Nanobody variants against the plasmid stabilization protein ParE

The target is ParE, a bacterial plasmid stabilization protein. Its binding site combines a helical face, where hydrophobic and charged side chains lie close together, with a strand near the N terminus.

Target sequence: MARYWLSAAAQADIIDILARTQERFGVDARHRYEALIVAAIRDIAENPIRPGAPERPELGAGTRSWHLRHSRDRARTDTGTVRRPRHLIVFRTNASDIVEIGRVLHDAMELARHRPTESDWS

Starting nanobody (VHH): EVQLVESGGGVVQPGGSLRLSCAASGFTFSIYDMYWYRQAAGIERELIASISRRGSTNYVDSVKGRFTISRDNSENTMYLQMNSLRAEDTGLYYCATPYVLLRPNQLVWGQGTLVTVSS

Predicted complex (target, then binder):
Amino acid sequence: MARYWLSAAAQADIIDILARTQERFGVDARHRYEALIVAAIRDIAENPIRPGAPERPELGAGTRSWHLRHSRDRARTDTGTVRRPRHLIVFRTNASDIVEIGRVLHDAMELARHRPTESDWS
Amino acid sequence: EVQLVESGGGVVQPGGSLRLSCAASGFTFSIYDMYWYRQAAGIERELIASISRRGSTNYVDSVKGRFTISRDNSENTMYLQMNSLRAEDTGLYYCATPYVLLRPNQLVWGQGTLVTVSS
Repeated sequence: MARYWLSAAAQADIIDILARTQERFGVDARHRYEALIVAAIRDIAENPIRPGAPERPELGAGTRSWHLRHSRDRARTDTGTVRRPRHLIVFRTNASDIVEIGRVLHDAMELARHRPTESDWS
Repeated sequence: EVQLVESGGGVVQPGGSLRLSCAASGFTFSIYDMYWYRQAAGIERELIASISRRGSTNYVDSVKGRFTISRDNSENTMYLQMNSLRAEDTGLYYCATPYVLLRPNQLVWGQGTLVTVSS
């Protein structure tokens, strides 16, 4: 049973992140970053109000963020972990307690300019 | 491209054994849970065995003690060892994974491998 929903915008963000990681740092780095993103989605789905997931009302009512660094220890591959995670997940929980993953953004971005639109959540 | 490919099916007599393989490609196999399903004619697919990314296993009662699920992360392959086969085990066997990065959130499936248990 799925406890989360990955939006089209979030999927596009992840594809871009993984493609750039592989291009710049190779396939092992891509695998480590994939493991990190997957672990983060699993962590949010398990408890969307966990410590480290602050509310982000500037990104929309009910919106929270989760920095990938918080999932690092649960995301080891045979080549190690991501040393300096640089992204955060923007998410919210709908009325059915399903976690909606809206965006995956670099932590240096001006988050308000990149907030999910209602179409991004679909 | 994310793919799962089953092999090892065939015709076997009751009491016999088969080993199924599920080869994975296009994703980081070691971080995903893996499932075996089977589908007999006229019936919906049923989950029969699972193995978590950390190696923890679960089985439905009808196969417990006869089937063993395993994985080899270095070969990106999951296995199903089937012993003491019965006619009721006849069906298509599918491997599946809850691939996290797919939309909509759904299992990725292989094409299936046929197991026929007949006297």

Numbering is sequential along each chain, with no antibody scheme applied. All structures and binding effects here come from computation rather than measurement.

In the starting nanobody, Thr28, Ile31 and Tyr32 of the CDR1 loop meet the helix carrying ParE Glu34 and Val38, and Arg53 of CDR2 lies against ParE Arg42. CDR3 reaches from the helices to the strand at ParE Tyr4 and Trp5. Each candidate mutates the working design, the best nanobody so far, and is compared with it.

1. The first candidate is p.Tyr99Arg + p.Arg103Phe. In CDR3, Tyr99 grazes ParE Tyr4 and Glu34, while Arg103 hydrogen-bonds to the backbone of ParE Ser122. Predicted binding is much weaker. No reliable pose emerges, and the effects of the two mutations cannot be separated.

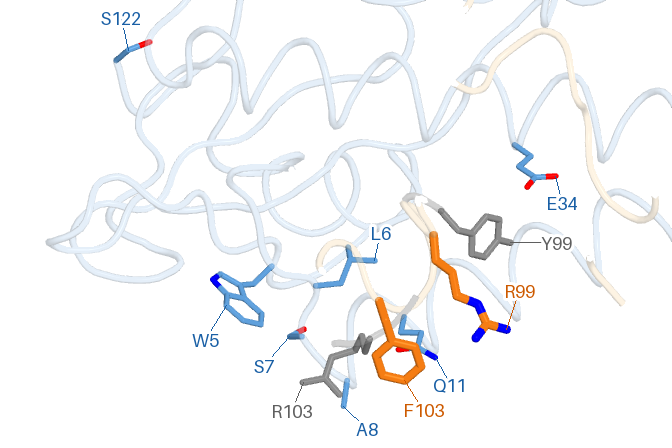
Mutations p.Tyr99Arg + p.Arg103Phe near ParE Trp5, Glu34 and Ser122, with old side chains gray, new ones orange and target residues blue. Here and below, any dashes link polar atoms that lie close in one sampled model; the text goes by what most predictions agree on, which may be fewer bonds.

2. In p.Thr28Asn + p.Arg103Gly, the same arginine is replaced along with a threonine that rests on ParE His31 and hydrogen-bonds to Glu34. The predicted effect is positive, and this becomes the working design. Asn28 contacts both target residues, hydrogen-bonding to the His31 backbone and, through its own backbone, to Glu34. Gly103 only brushes the strand. Nanobody Tyr32 gains packing against ParE Glu34, while Leu101 loses a backbone hydrogen bond to ParE Gln11. A closer CDR1 fit may contribute, although this comparison isolates neither mutation.

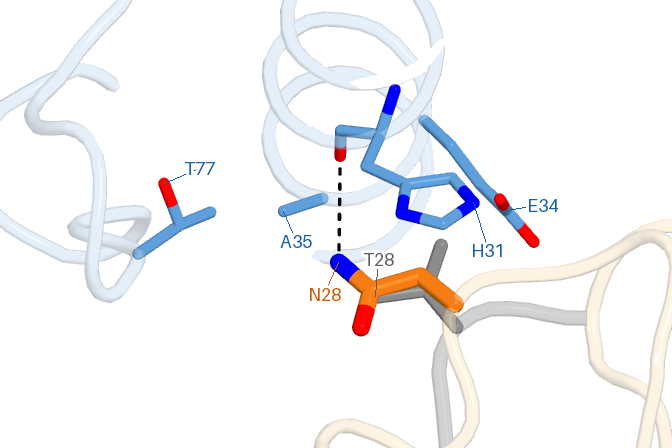
Mutation p.Thr28Asn beside ParE His31, Glu34, Ala35 and Thr77.

3. Mutation p.Asn28Val puts a nonpolar side chain where asparagine bonds with ParE His31 and Glu34. Predicted affinity is essentially unchanged, and Asn28 stays. Valine touches both residues without hydrogen bonds, and nanobody Ile31, Tyr32 and Leu101 lose their packing against ParE Glu34. The hydrogen bonds at position 28 thus seem replaceable, perhaps by nonpolar contact.

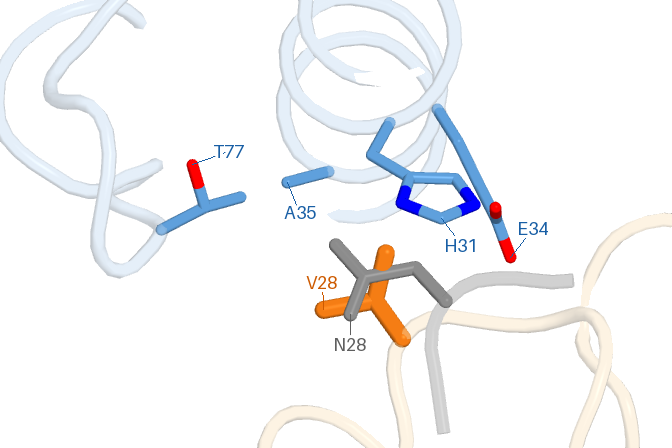
Mutation p.Asn28Val beside ParE His31 and Glu34.

4. Candidate p.Ile31Leu + p.Gly103Arg alters an isoleucine seated on ParE Glu34, Ala35 and Val38, and a glycine that skims ParE Tyr4 and Leu6. Predicted affinity falls. Leu31 keeps the isoleucine's contacts, including a backbone hydrogen bond to ParE Arg42. Arg103 lies against ParE Trp5 and bonds to the backbones of Leu6 and Ser122, while nanobody Tyr99 loses a hydrogen bond to ParE Glu34. These mixed changes do not clearly explain the decline.

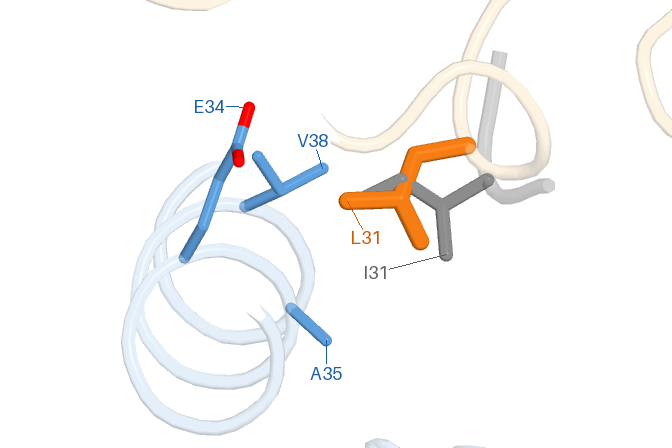
Mutation p.Ile31Leu with ParE Glu34, Ala35 and Val38.

5. With p.Asn28Asp, the amide contacting ParE His31 and Glu34 becomes a carboxylate of similar size. The predicted effect is strongly negative, and the nanobody cannot be placed reliably. Since the shape hardly changes, repulsion from the negatively charged ParE Glu34 is a likely cause.

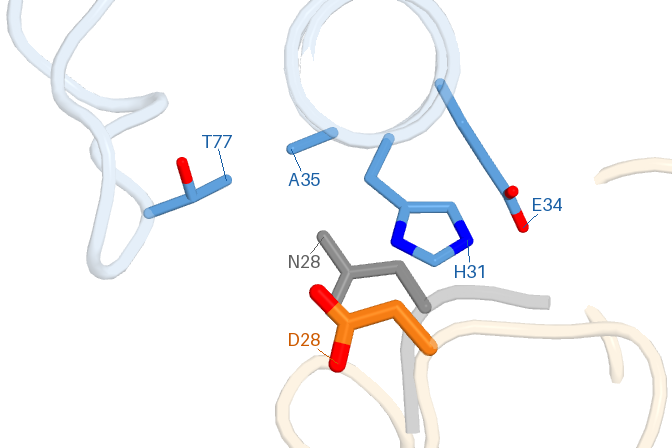
Mutation p.Asn28Asp near ParE His31 and Glu34.

6. Mutation p.Ile31His brings an imidazole ring to the nanobody position covering ParE Glu34, Ala35 and Val38. Predicted affinity falls sharply. The pose is uncertain, but a flat, polar ring plausibly suits the alanine and valine surface less well than an aliphatic side chain does.

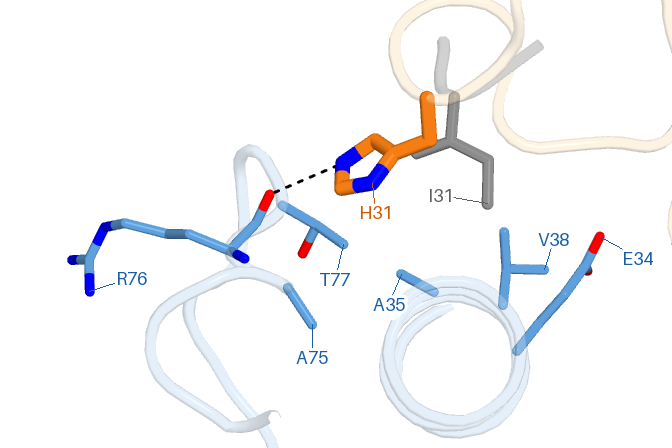
Nanobody mutation p.Ile31His with ParE Glu34, Ala35, Val38 and Thr77.

7. Next comes p.Gly26Trp + p.Tyr32His, in CDR1. The Gly26 backbone hydrogen-bonds to ParE Arg30, and Tyr32 bonds to ParE Glu34 while resting against it and Val38. Binding is predicted to be far weaker, with no dependable pose. Tryptophan may distort the loop, histidine may lack tyrosine's reach, or both.

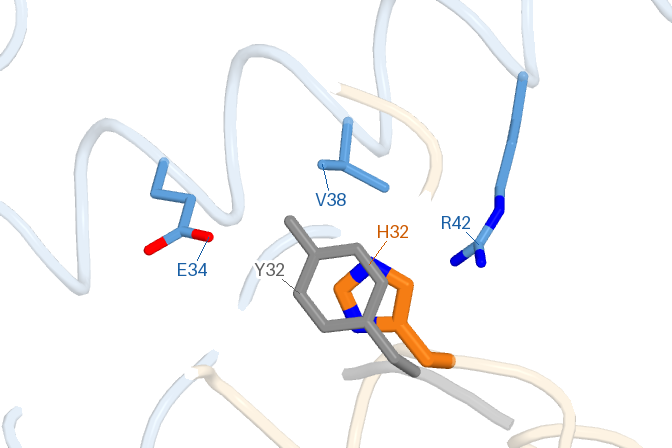
Mutation p.Tyr32His with ParE Glu34, Val38 and Arg42.

8. Candidate p.Asn28Glu + p.Leu101Arg replaces the asparagine beside ParE His31 and Glu34, and a CDR3 leucine nestled against ParE Ile14, Glu34 and Val38. A large fall in predicted affinity follows, and the new contacts are uncertain. Either charge could be responsible, since glutamate would approach another acid and arginine a partly hydrophobic patch.

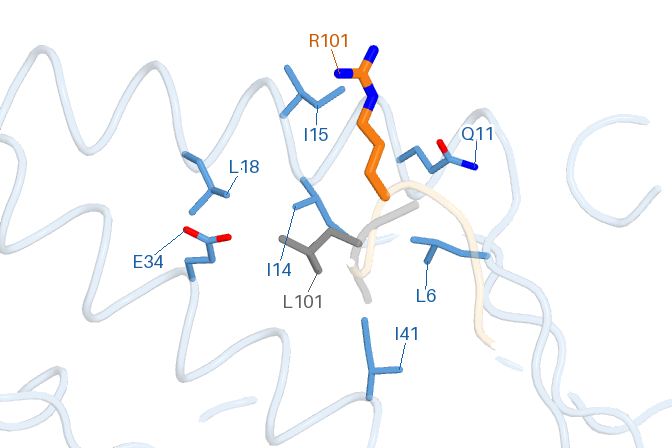
Mutation p.Leu101Arg among ParE Ile14, Ile15, Leu18 and Glu34.

9. The reversion p.Asn28Thr exchanges the asparagine on ParE His31 and Glu34 for the starting residue. Predicted binding is weaker. Threonine still hydrogen-bonds to ParE Glu34 but makes no bond to the His31 backbone, and neither it nor nanobody Tyr32 now packs against that glutamate. This isolates an advantage for asparagine, probably one of overall fit, since valine matches it without hydrogen bonds.

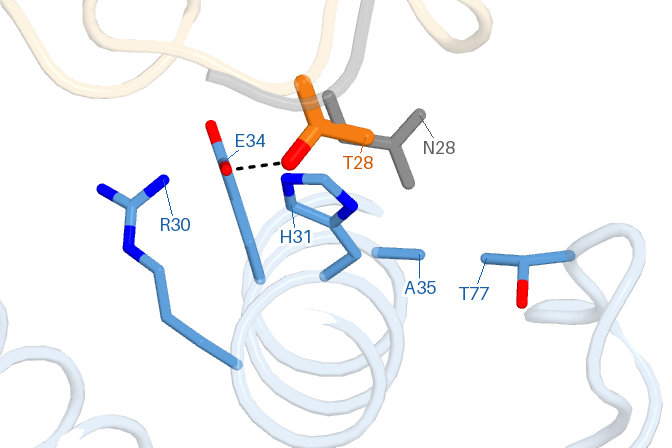
Mutation p.Asn28Thr near ParE Arg30, His31 and Glu34.

10. In p.Gly103Phe, an aromatic ring is added where glycine lightly contacts ParE Tyr4 and Leu6. The predicted effect is large and negative. No trustworthy pose results, though the rigid ring may be hard to accommodate beside the strand.

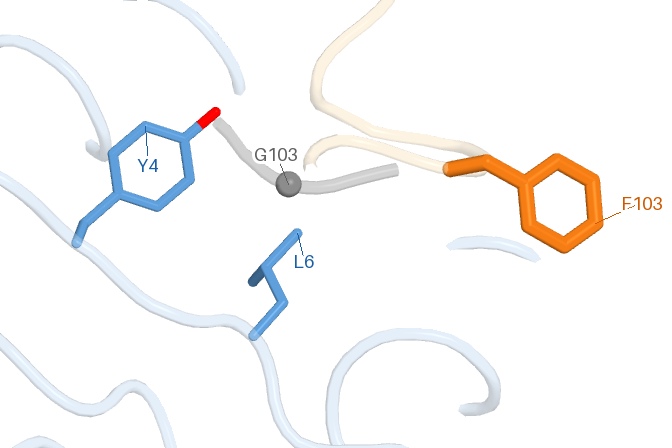
Mutation p.Gly103Phe, superimposed on the working design's pose, near ParE Tyr4 and Leu6.

11. Mutation p.Tyr99Ala truncates the CDR3 tyrosine that hydrogen-bonds to ParE Glu34 in the working design. Predicted binding becomes much weaker, and the complex is poorly defined. Alanine removes the ring as well as the hydroxyl, so lost support for the loop may matter more than the lost bond.

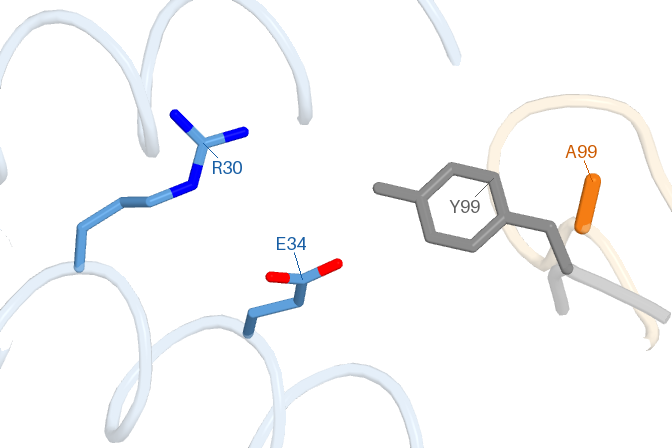
Mutation p.Tyr99Ala with ParE Arg30 and Glu34.

12. Candidate p.Gly103Ser places a small polar side chain at the glycine next to ParE Tyr4 and Leu6. Predicted affinity falls. Serine merely grazes ParE Tyr4, so it may sacrifice glycine's backbone freedom without gaining an interaction in return.

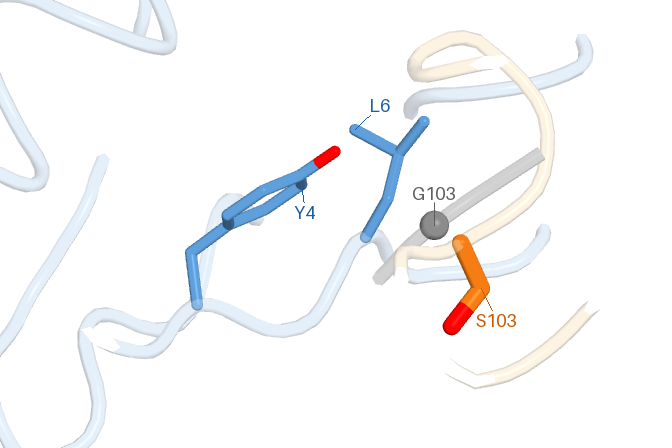
Mutation p.Gly103Ser beside ParE Tyr4 and Leu6.

13. The pair p.Leu102Gln + p.Pro104Val changes a CDR3 leucine in marginal contact with ParE Leu6 and Gln11, and a proline lying on ParE Tyr4. The predicted effect is negative, with no reliable pose. Losing proline's constraint or leucine's hydrophobic bulk could unsettle the loop.

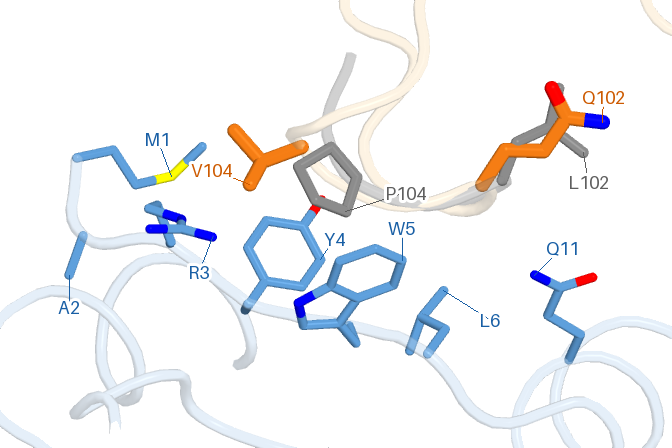
Mutations p.Leu102Gln + p.Pro104Val near ParE Tyr4, Trp5, Leu6 and Gln11.

14. In p.Phe27Asp + p.Pro104Met, the proline on ParE Tyr4 changes along with a CDR1 phenylalanine that scarcely reaches ParE His31 and Glu34. Predicted affinity falls steeply, and no contacts can be assigned with confidence. Phenylalanine here commonly supports the CDR1 fold, so either mutation might act through loop shape.

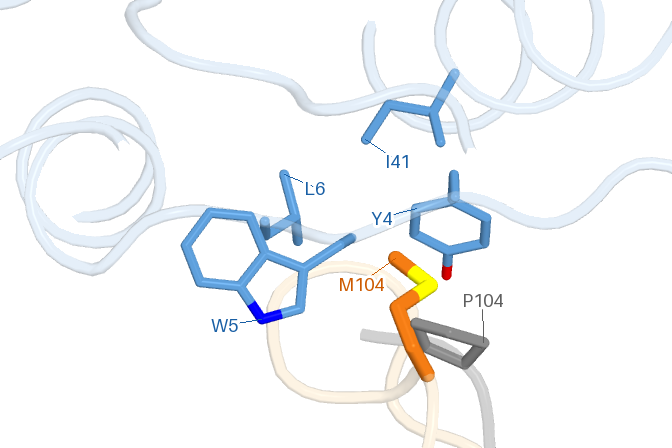
Mutation p.Pro104Met, superimposed on the working design's pose, near ParE Tyr4, Trp5, Leu6 and Ile41.

15. Candidate p.Tyr32Lys + p.Val100Met replaces the tyrosine on ParE Glu34 and Val38, and a CDR3 valine that contacts ParE Val38 and Ile41 and bonds through its backbone to Tyr4. Predicted binding is far weaker, and the pose is unresolved. Long, flexible side chains may fit poorly around ParE Val38, but neither mutation is tested alone.

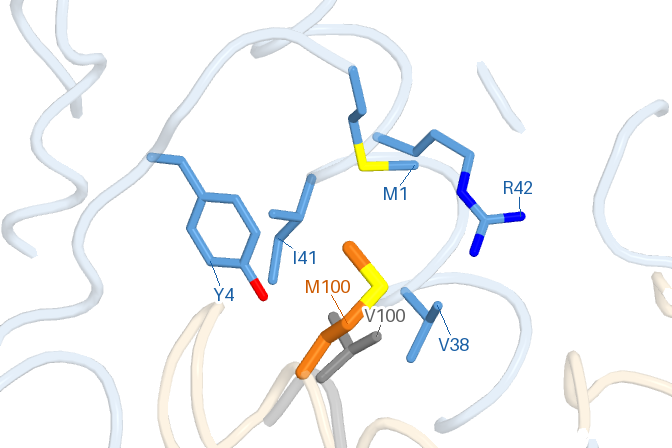
Mutation p.Val100Met with ParE Tyr4, Val38 and Ile41.

16. Mutation p.Gly103Asn introduces an amide where glycine skims ParE Tyr4 and Leu6. Predicted affinity rises, and Asn103 enters the working design. It packs against ParE Trp5 and Leu6 and hydrogen-bonds to the Leu6 backbone, while the backbone of nanobody Leu102 gains a bond to ParE Tyr4. This hold on the strand apparently outweighs the loss of the Tyr99 bond and Leu101 packing that the nanobody makes with ParE Glu34 in the preceding design.

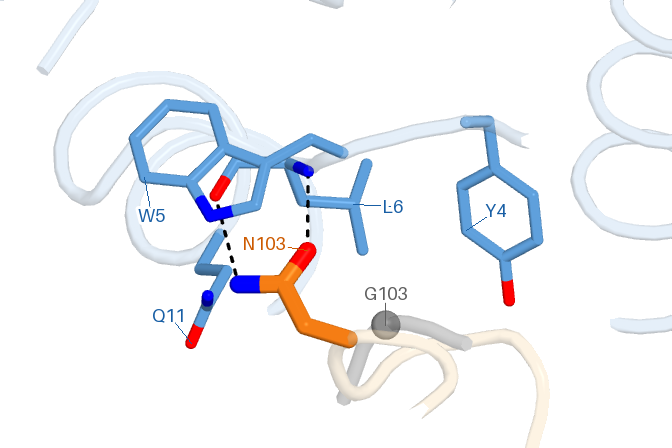
Mutation p.Gly103Asn beside ParE Tyr4, Trp5 and Leu6.

17. With p.Asn28Tyr + p.Leu101His, rings replace the asparagine on ParE His31 and Glu34 and the leucine on ParE Ile14 and Val38. Predicted binding is stronger, and both mutations are kept. Tyr28 rests on ParE His31 and Thr77, retains the backbone bond to Glu34 and hydrogen-bonds to the Asp78 backbone. His101 meets ParE Ile14 and Ile15, and its backbone bonds to Gln11. Nanobody Tyr99 gains a bond to ParE Arg30, Val100 trades ParE Ile41 for Ile14 and Glu34, and nanobody Val100 and Leu102 lose their backbone bonds to ParE Tyr4. Broader coverage of the target may explain the gain, which neither mutation can claim alone.

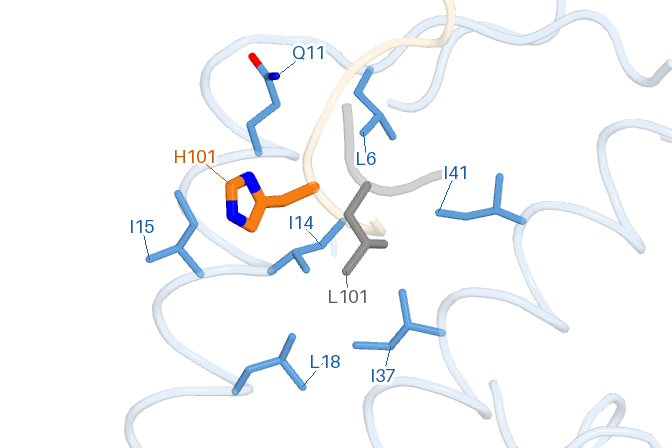
Mutation p.Leu101His among ParE Gln11, Ile14, Ile15 and Leu18.

Candidate 17 ranks best overall. It differs from the start by p.Thr28Tyr + p.Leu101His + p.Arg103Asn, its interface is modelled with confidence, and its predicted binding is much stronger.

Final nanobody: EVQLVESGGGVVQPGGSLRLSCAASGFYFSIYDMYWYRQAAGIERELIASISRRGSTNYVDSVKGRFTISRDNSENTMYLQMNSLRAEDTGLYYCATPYVHLNPNQLVWGQGTLVTVSS

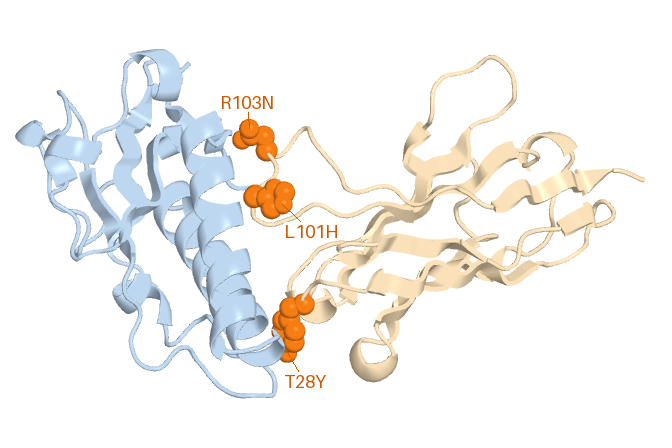
The final complex, with ParE pale blue, the nanobody pale orange and side chains that differ from the start as orange spheres.

The predictions favor a binder that covers the helical surface around ParE Ile14 and Val38 while offering hydrogen bonds to Glu34. The nanobody does this with aliphatic Ile31 and Val100 and with tyrosines at 32 and 99. Tyr28 and His101 are favored as a pair, reaching ParE Thr77 and Ile15, respectively. At the target's strand, the preferred arrangement is a compact amide at nanobody position 103 that can bond to the backbone, with Pro104 retained against ParE Tyr4.

The predictions disfavor aspartate at nanobody position 28, histidine at 31, alanine at 99 and phenylalanine at 103, and less severely threonine at 28 and serine at 103. Evidence against glutamate at 28, arginine at 101 and replacements of Tyr32, Val100 or Pro104 comes only from paired mutations and is less certain.